The surface that this binder covers on coenzyme F420 hydrogenase subunit delta is built largely from loops, with contributions from helices and a strand. It combines hydrophobic side chains, a cluster of charges and a glycine-rich stretch of exposed backbone.

The target sequence is: MPYDAEILVVGCGNILFKDDGFGPEVIKALEEYFKDREKPDNVMFIDAGTGGPHFVFSLPHEEWKKMIVVDVVEFNAEPGTLRKFDVTEIPKGSYENMHTWPVSQPLHELSEKIDVVVIGCKPKEISAPNVEMGLTPPVKKAIPRAIQMILDEIGVSK

The starting design, a helical minibinder of 80 residues, is: MHVFVKEIFQAMNSRERQRAIRRTMRFLRRFRRAARRDPSLTRLATQALDVLDGLDPDDEDDNRIYYSIVELAGELAALQ

Structure prediction before any mutation:
Amino acid sequence: MPYDAEILVVGCGNILFKDDGFGPEVIKALEEYFKDREKPDNVMFIDAGTGGPHFVFSLPHEEWKKMIVVDVVEFNAEPGTLRKFDVTEIPKGSYENMHTWPVSQPLHELSEKIDVVVIGCKPKEISAPNVEMGLTPPVKKAIPRAIQMILDEIGVSK
Amino acid sequence: MHVFVKEIFQAMNSRERQRAIRRTMRFLRRFRRAARRDPSLTRLATQALDVLDGLDPDDEDDNRIYYSIVELAGELAALQ
Repeated sequence: MPYDAEILVVGCGNILFKDDGFGPEVIKALEEYFKDREKPDNVMFIDAGTGGPHFVFSLPHEEWKKMIVVDVVEFNAEPGTLRKFDVTEIPKGSYENMHTWPVSQPLHELSEKIDVVVIGCKPKEISAPNVEMGLTPPVKKAIPRAIQMILDEIGVSK
Repeated sequence: MHVFVKEIFQAMNSRERQRAIRRTMRFLRRFRRAARRDPSLTRLATQALDVLDGLDPDDEDDNRIYYSIVELAGELAALQ
């Protein structure tokens, strides 16, 4: 019963290439946040890596109502800046990195069926094709605010 | 898929995990030899091999690194 939830939070990217690890690192931080807290029954956190987004976005379940995609996004802002994007605001023509799977078409098709929001972080450095693990300071410092934005989107308020 | 790789790897015992890491290392060595005329691909494979050689198969943080390298290896295999 994979992905059996109403709300999916999907972290995308590769931790091997500096700030491209933002999505996966946010998912890890969310899991830590909920170790001592009650997590809503209707939410699932997914570290989808680089290949997983293509498959996740292409195989929707009837139970899905909302997907929150967490990734780095190139836009005109200082590194570490977070922004919510509608799917139509994410241009195809991403980095020439190790991502070989097309994701924008499946994501657009999914957004016709369910509510999709992208929480994007402006990267400072993506080291691909060189392996260099670790988020840059401004992107790492964005994680607590990204968690708060996700909590707001899934309806967990204090 | 990070989720499926994680589930399979977590079901393994320590010896099976080490064997899986070594299979990935063998693939990367073969890929590096086949790609020897491309300096950026050989550098990438060497960097990935160096990371794999240092992993503790029973450390959860190291397992996340392994999952990422398996995905990288799959992407490299698709180039052949």

All structures and binding effects described here are computed rather than measured. Each trial makes two replacements in the parent sequence, meaning the best design so far. Target residues are marked as such, and all others belong to the binder.

The first trial combines M1->S and S68->V. M1, in the N-terminal loop, rests against target F55, and S68, in helix 4, against target L16. Following these replacements, the binder is predicted to bind more weakly. V68 adds a contact with target I15, but S1 only grazes target F55, and L44 loses target F17. Reduced packing on the two aromatic rings may outweigh the gain.

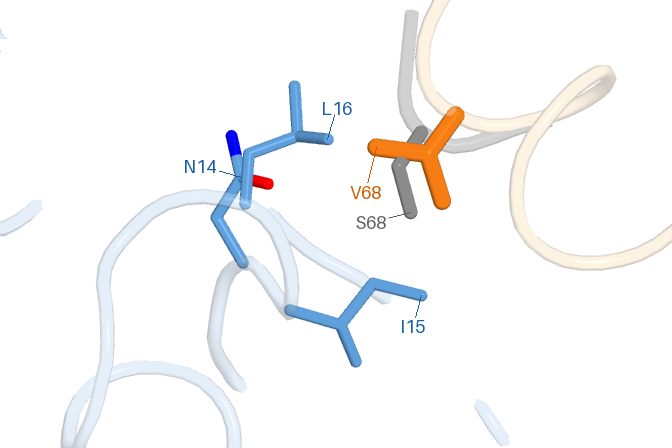
S68->V beside target N14, I15 and L16, with the old side chain in gray, the new in orange and target residues in blue. Dashes in these pictures mark polar contacts in a single prediction; the text follows the consensus of the predictions, so the two can differ.

The second trial makes H2->K and Q47->T. H2, in helix 1, hydrogen-bonds to target D47 and touches target A48; Q47, in helix 3, lies against target N130 and V131 and bonds to the latter's backbone. The modelled interface is likely worse than that of the parent sequence. K2 forms a salt bridge with target D47, but the shorter T47 loses the backbone bond, a plausible source of the decline.

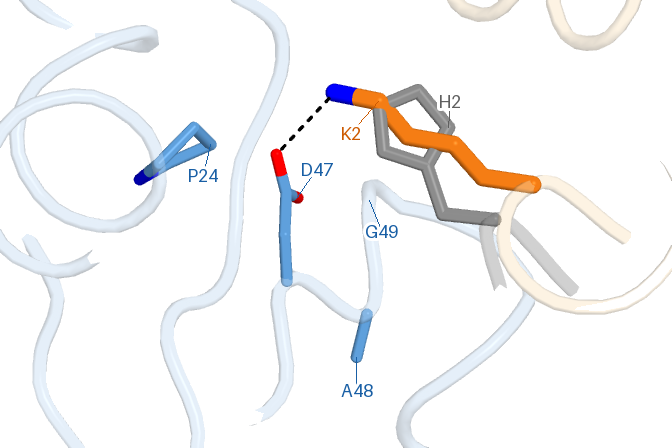
H2->K with target P24, D47, A48 and G49.

The third trial alters helix 4 through R64->K and E71->L. R64 bonds to the backbone of target P24, pairs with target E25 and lies against the like-charged target K28. E71 touches target G49 and bonds to the backbone of target T50 and G51. Judged against the parent sequence, the predicted hold is far looser. No reliable binding arrangement emerges, so contacts cannot explain the loss.

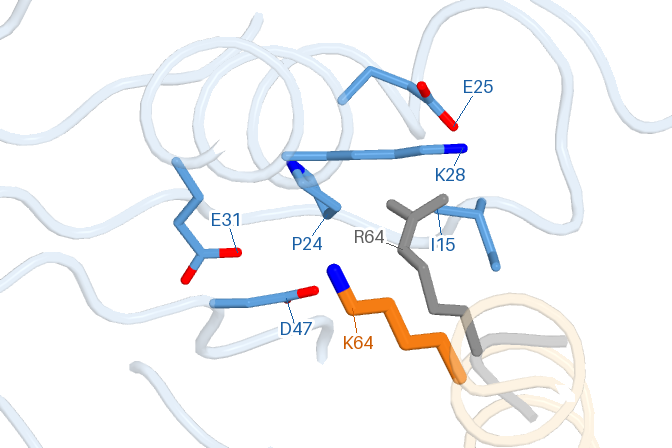
R64->K with target I15, P24, E25, K28, E31 and D47.

The fourth trial replaces the same arginine, R64->H, and adds E75->A at a helix 4 glutamate that hydrogen-bonds to target T50. In short, the prediction is far worse. H64 only brushes target I15 and D47, A75 makes no stable contact, and E71 loses its bond to target G51. Losing several polar interactions together is the likely cost.

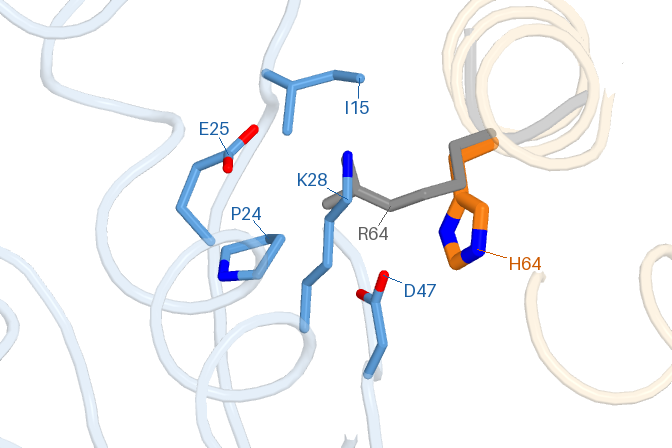
R64->H with target I15, P24, E25, K28 and D47.

The fifth trial pairs L44->S, at a helix 3 contact with target F17, with E71->L, at the glutamate facing the glycine-rich loop. With these replacements, binding is expected to be much weaker. S44 bonds to the backbone of target P129, while L71 scarcely reaches target T50 and G51. A leucine side chain cannot accept hydrogen bonds and serine offers an aromatic ring little surface, so either could be responsible.

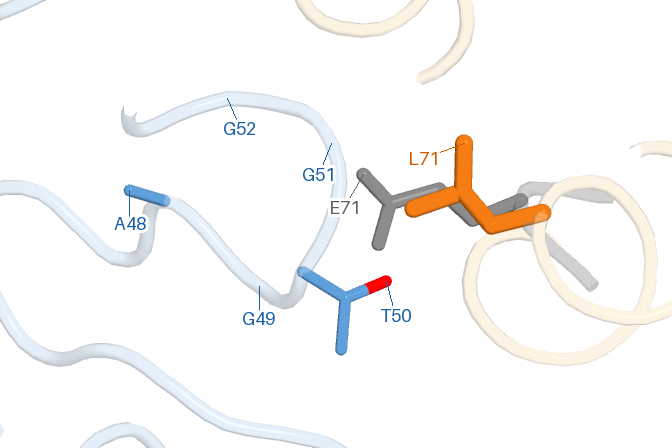
E71->L with target A48, G49, T50, G51 and G52.

The sixth trial makes M1->Q and Q47->K, at the residues touching target F55 and target N130 and V131, respectively. The computed interface is likely far worse than that of the parent sequence. Q1 has no lasting contact, and K47 keeps the bond to target V131 but no longer lies against target N130. Preserving that bond is apparently insufficient when packing is lost at both sites.

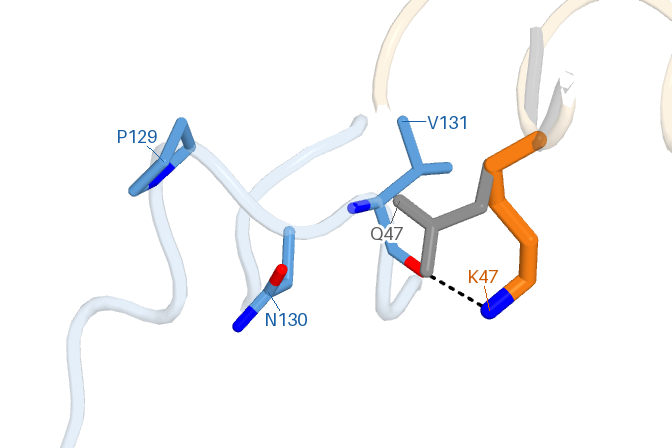
Q47->K with target P129, N130 and V131.

The seventh trial introduces H2->R and E75->I, replacing the hydrogen-bond partners of target D47 and T50. Relative to the parent sequence, the predicted hold is neither firmer nor looser. R2 forms a salt bridge with target D47, whereas I75 hardly meets target T50. Either the bond from position 75 is dispensable or the new charge pair offsets its loss.

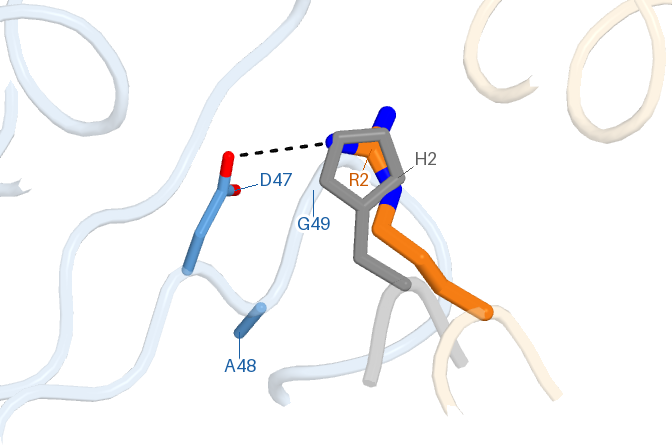
H2->R with target D47, A48 and G49.

The eighth trial applies Q47->H and R64->W to residues that bond to the target backbone at V131 and P24. Put briefly, the computed result is far worse. The binder cannot be placed with confidence, so any difficulty in fitting rings where flexible polar chains sat remains conjecture. The starting design is still the parent sequence.

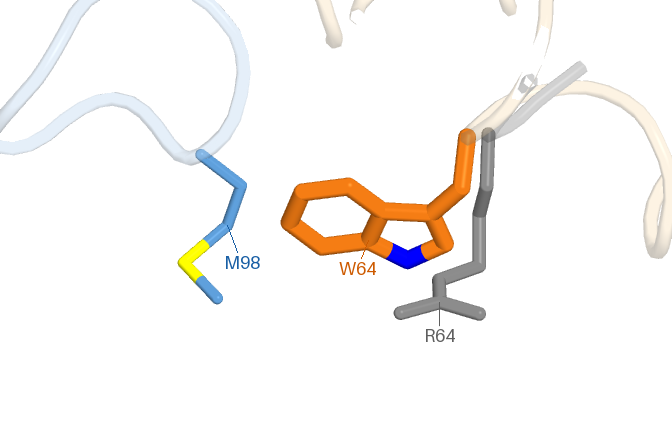
R64->W with target M98, the old binder being laid onto the new pose.

The ninth trial makes K6->Q, at a helix 1 position without stable target contact, and E71->D, which shortens the acid bonded to target T50 and G51. Following these replacements, the binder is predicted to bind slightly more strongly, and both are carried forward. Q6 bonds to the backbone of target D47, D71 retains the bond to target T50, and the S68 backbone gains one to target N14. The added bonds may explain the small gain, though neither replacement is tested alone.

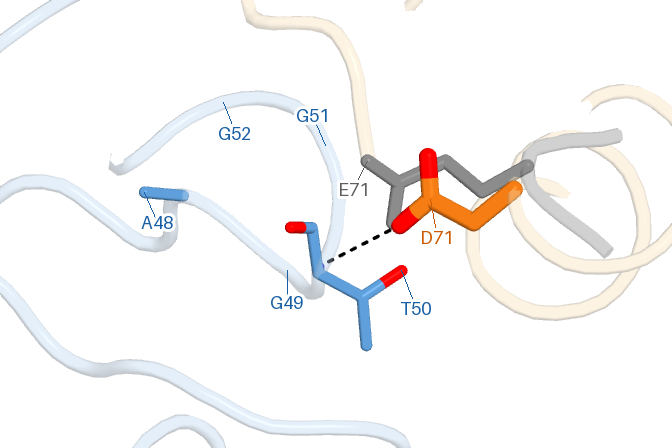
E71->D with target A48, G49, T50, G51 and G52.

The tenth trial combines V3->I, at a helix 1 contact with target Y3, and E60->Q, at a helix 4 position lacking a steady partner. The modelled interface is likely equal to that of the parent sequence, which is retained. I3 keeps the packing and adds a backbone hydrogen bond to target Y3, and Q60 remains unengaged. F4 meanwhile loses its contact with target F55, perhaps cancelling the gains.

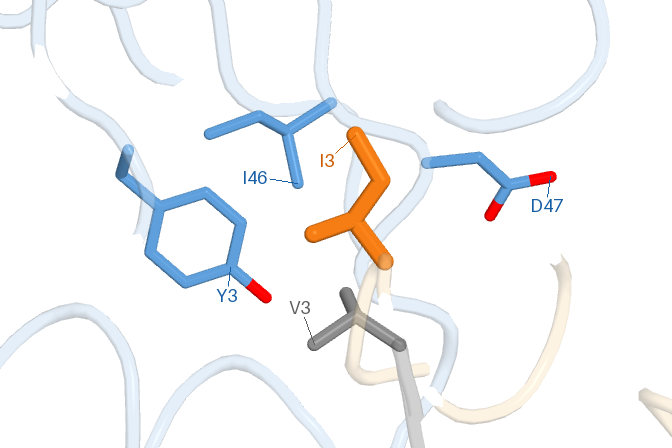
V3->I with target Y3, I46 and D47.

The eleventh trial makes A48->L and L72->V. A48, in helix 3, has no stable target contact, while L72, in helix 4, sits against target L16 and F17. Judged against the parent sequence, the predicted hold is firmer, and both replacements are kept. L48 lightly touches target L16 and V131, and V72 retains only target F17. These contacts do not readily explain the gain; shifting bulk between the helices may let them settle better around the hydrophobic loop.

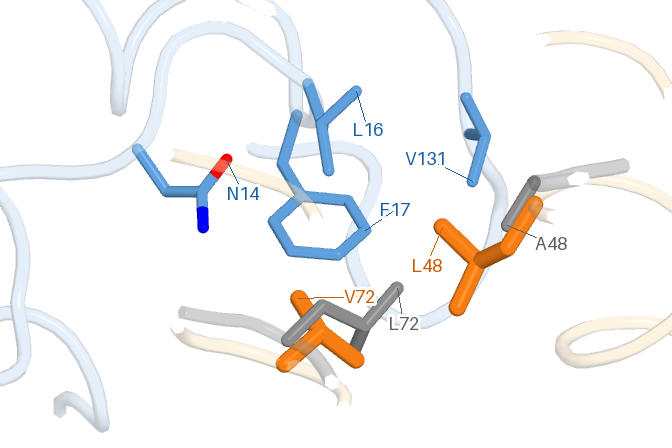
L72->V and A48->L with target N14, L16, F17 and V131.

The twelfth trial makes L48->M, at that light contact with target L16 and V131, and A73->V, at an unengaged helix 4 position. In a word, the prediction is neutral, and neither is kept. M48 grazes the same residues and V73 finds no partner, suggesting that position 48 tolerates another hydrophobic chain of similar size.

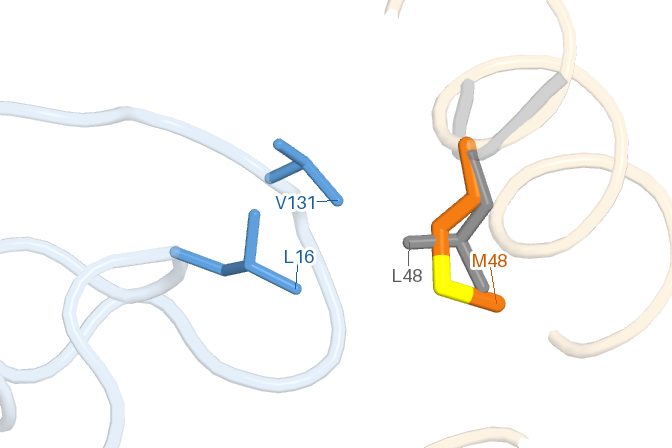
L48->M with target L16 and V131.

The thirteenth trial pairs F4->V with R64->Y. F4, in helix 1, lies against target F55, and R64 now forms salt bridges with both target E25 and D47. After these replacements, binding is expected to be about as strong as before, so the parent sequence stands. V4 only skims target F55, Y64 hydrogen-bonds to target E31, and the M1 backbone gains bonds to target D47 and A48. Arginine thus appears replaceable here, possibly because new bonds compensate.

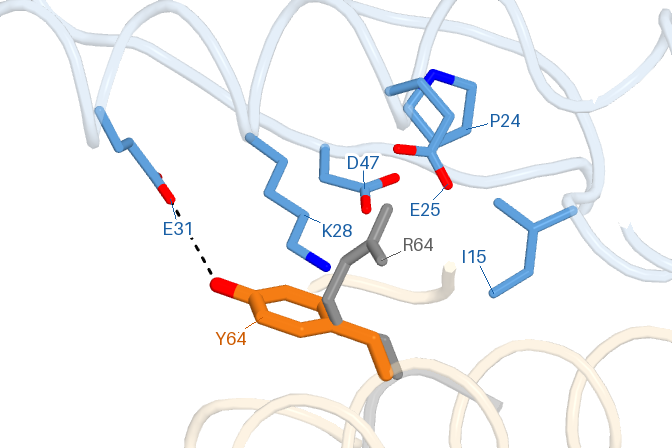
R64->Y with target I15, P24, E25, K28, E31 and D47.

The fourteenth trial makes V51->I, at a helix 3 contact with target M133, and D71->E, at the acid bonded to target T50. The computed interface is likely on a par with that of the parent sequence, which stays. I51 keeps its contact and E71 also reaches target G49 and G51, but V3, F4 and R64 each lose an interaction. Either acid seems to suit this loop.

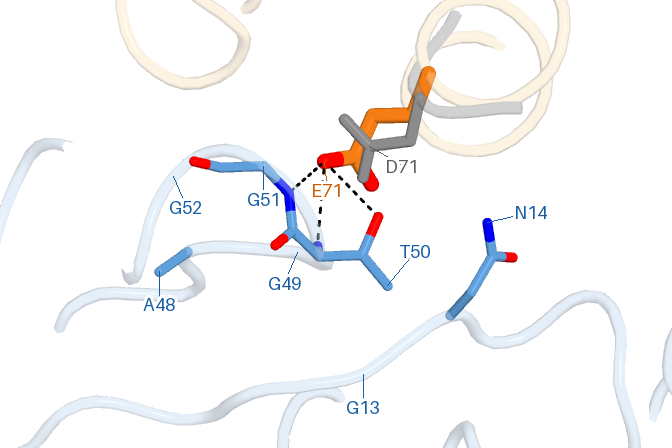
D71->E with target G13, N14 and A48 through G52.

The fifteenth trial applies M1->N and F4->L to two residues resting on target F55. Compared with the parent sequence, the predicted hold is slightly firmer, and both are carried forward. Each keeps that contact, N1 also meets target G52, and R43 gains a hydrogen bond to target N130. The benefit may come from extending the interface while keeping the ring covered.

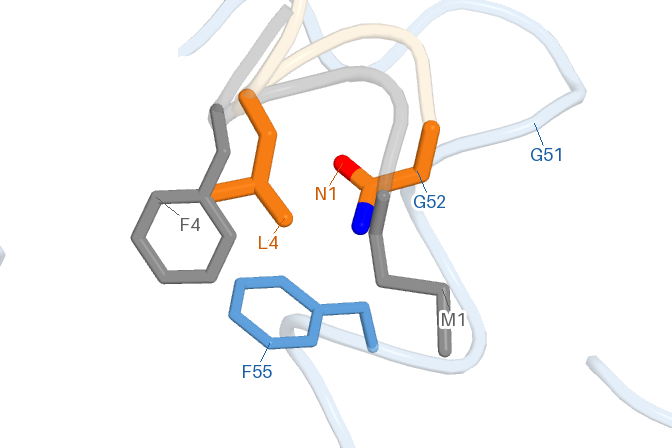
M1->N and F4->L with target G51, G52 and F55.

The sixteenth trial combines H2->R, where histidine lies along target D47, A48 and G49, with T24->V, at a helix 2 position without stable target contact. Summed up in a word, the computed effect is neutral, and neither is adopted. R2 forms a salt bridge with target D47 and V24 stays unengaged, but N1, V3 and L4 each lose a contact, which may offset the charge pair.

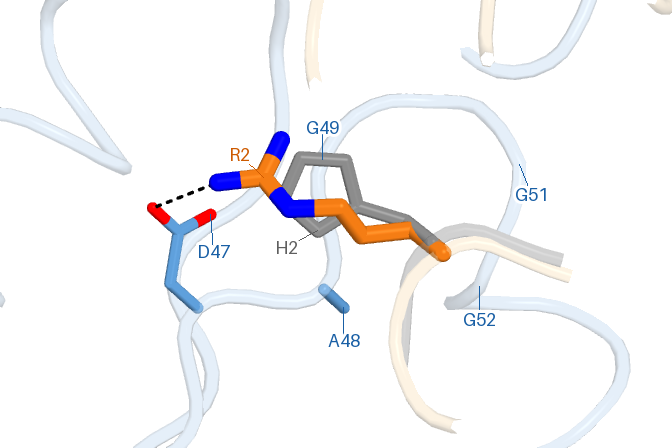
H2->R with target D47, A48, G49, G51 and G52.

The best design overall is that of the fifteenth trial, carrying M1->N, F4->L, K6->Q, A48->L, E71->D and L72->V. It is predicted to bind far better than the starting design, and its interface is modelled with confidence.

Its sequence is: NHVLVQEIFQAMNSRERQRAIRRTMRFLRRFRRAARRDPSLTRLATQLLDVLDGLDPDDEDDNRIYYSIVDVAGELAALQ

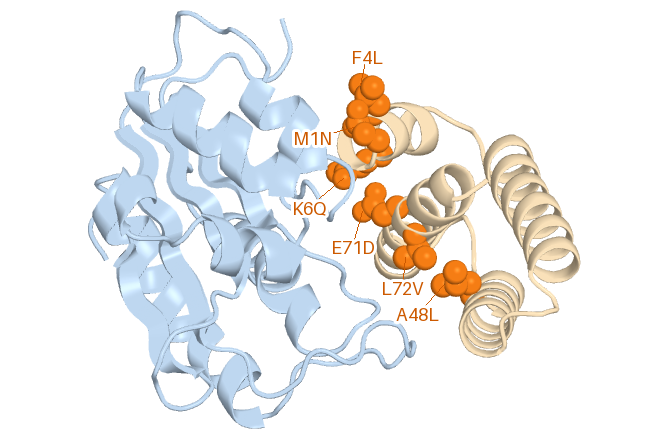
The final complex, with the target in pale blue, the binder in pale orange and side chains that differ from the start as orange spheres.

Because every replacement is tested in a pair, preferences at single positions remain inferences. The predictions favor hydrophobic cover for the target's loops: L44 and V72 on target F17, I69 beside the small S68 on target L16, leucine or methionine at 48 near target V131, and V51 and I65 on target M133. At the N-terminus, they favor side chains that stay against target F55, as N1 and L4 do, with histidine or arginine at 2 facing target D47.

Among the polar contacts, the predictions favor an acid at 71 for the backbone of target T50 and G51, glutamine at 47 for target N130 and V131, and a residue at 64 that reaches a target acid, as arginine and tyrosine do. They argue against leucine at 71, against losing the contact between position 1 and target F55, and against giving up several polar interactions without forming others.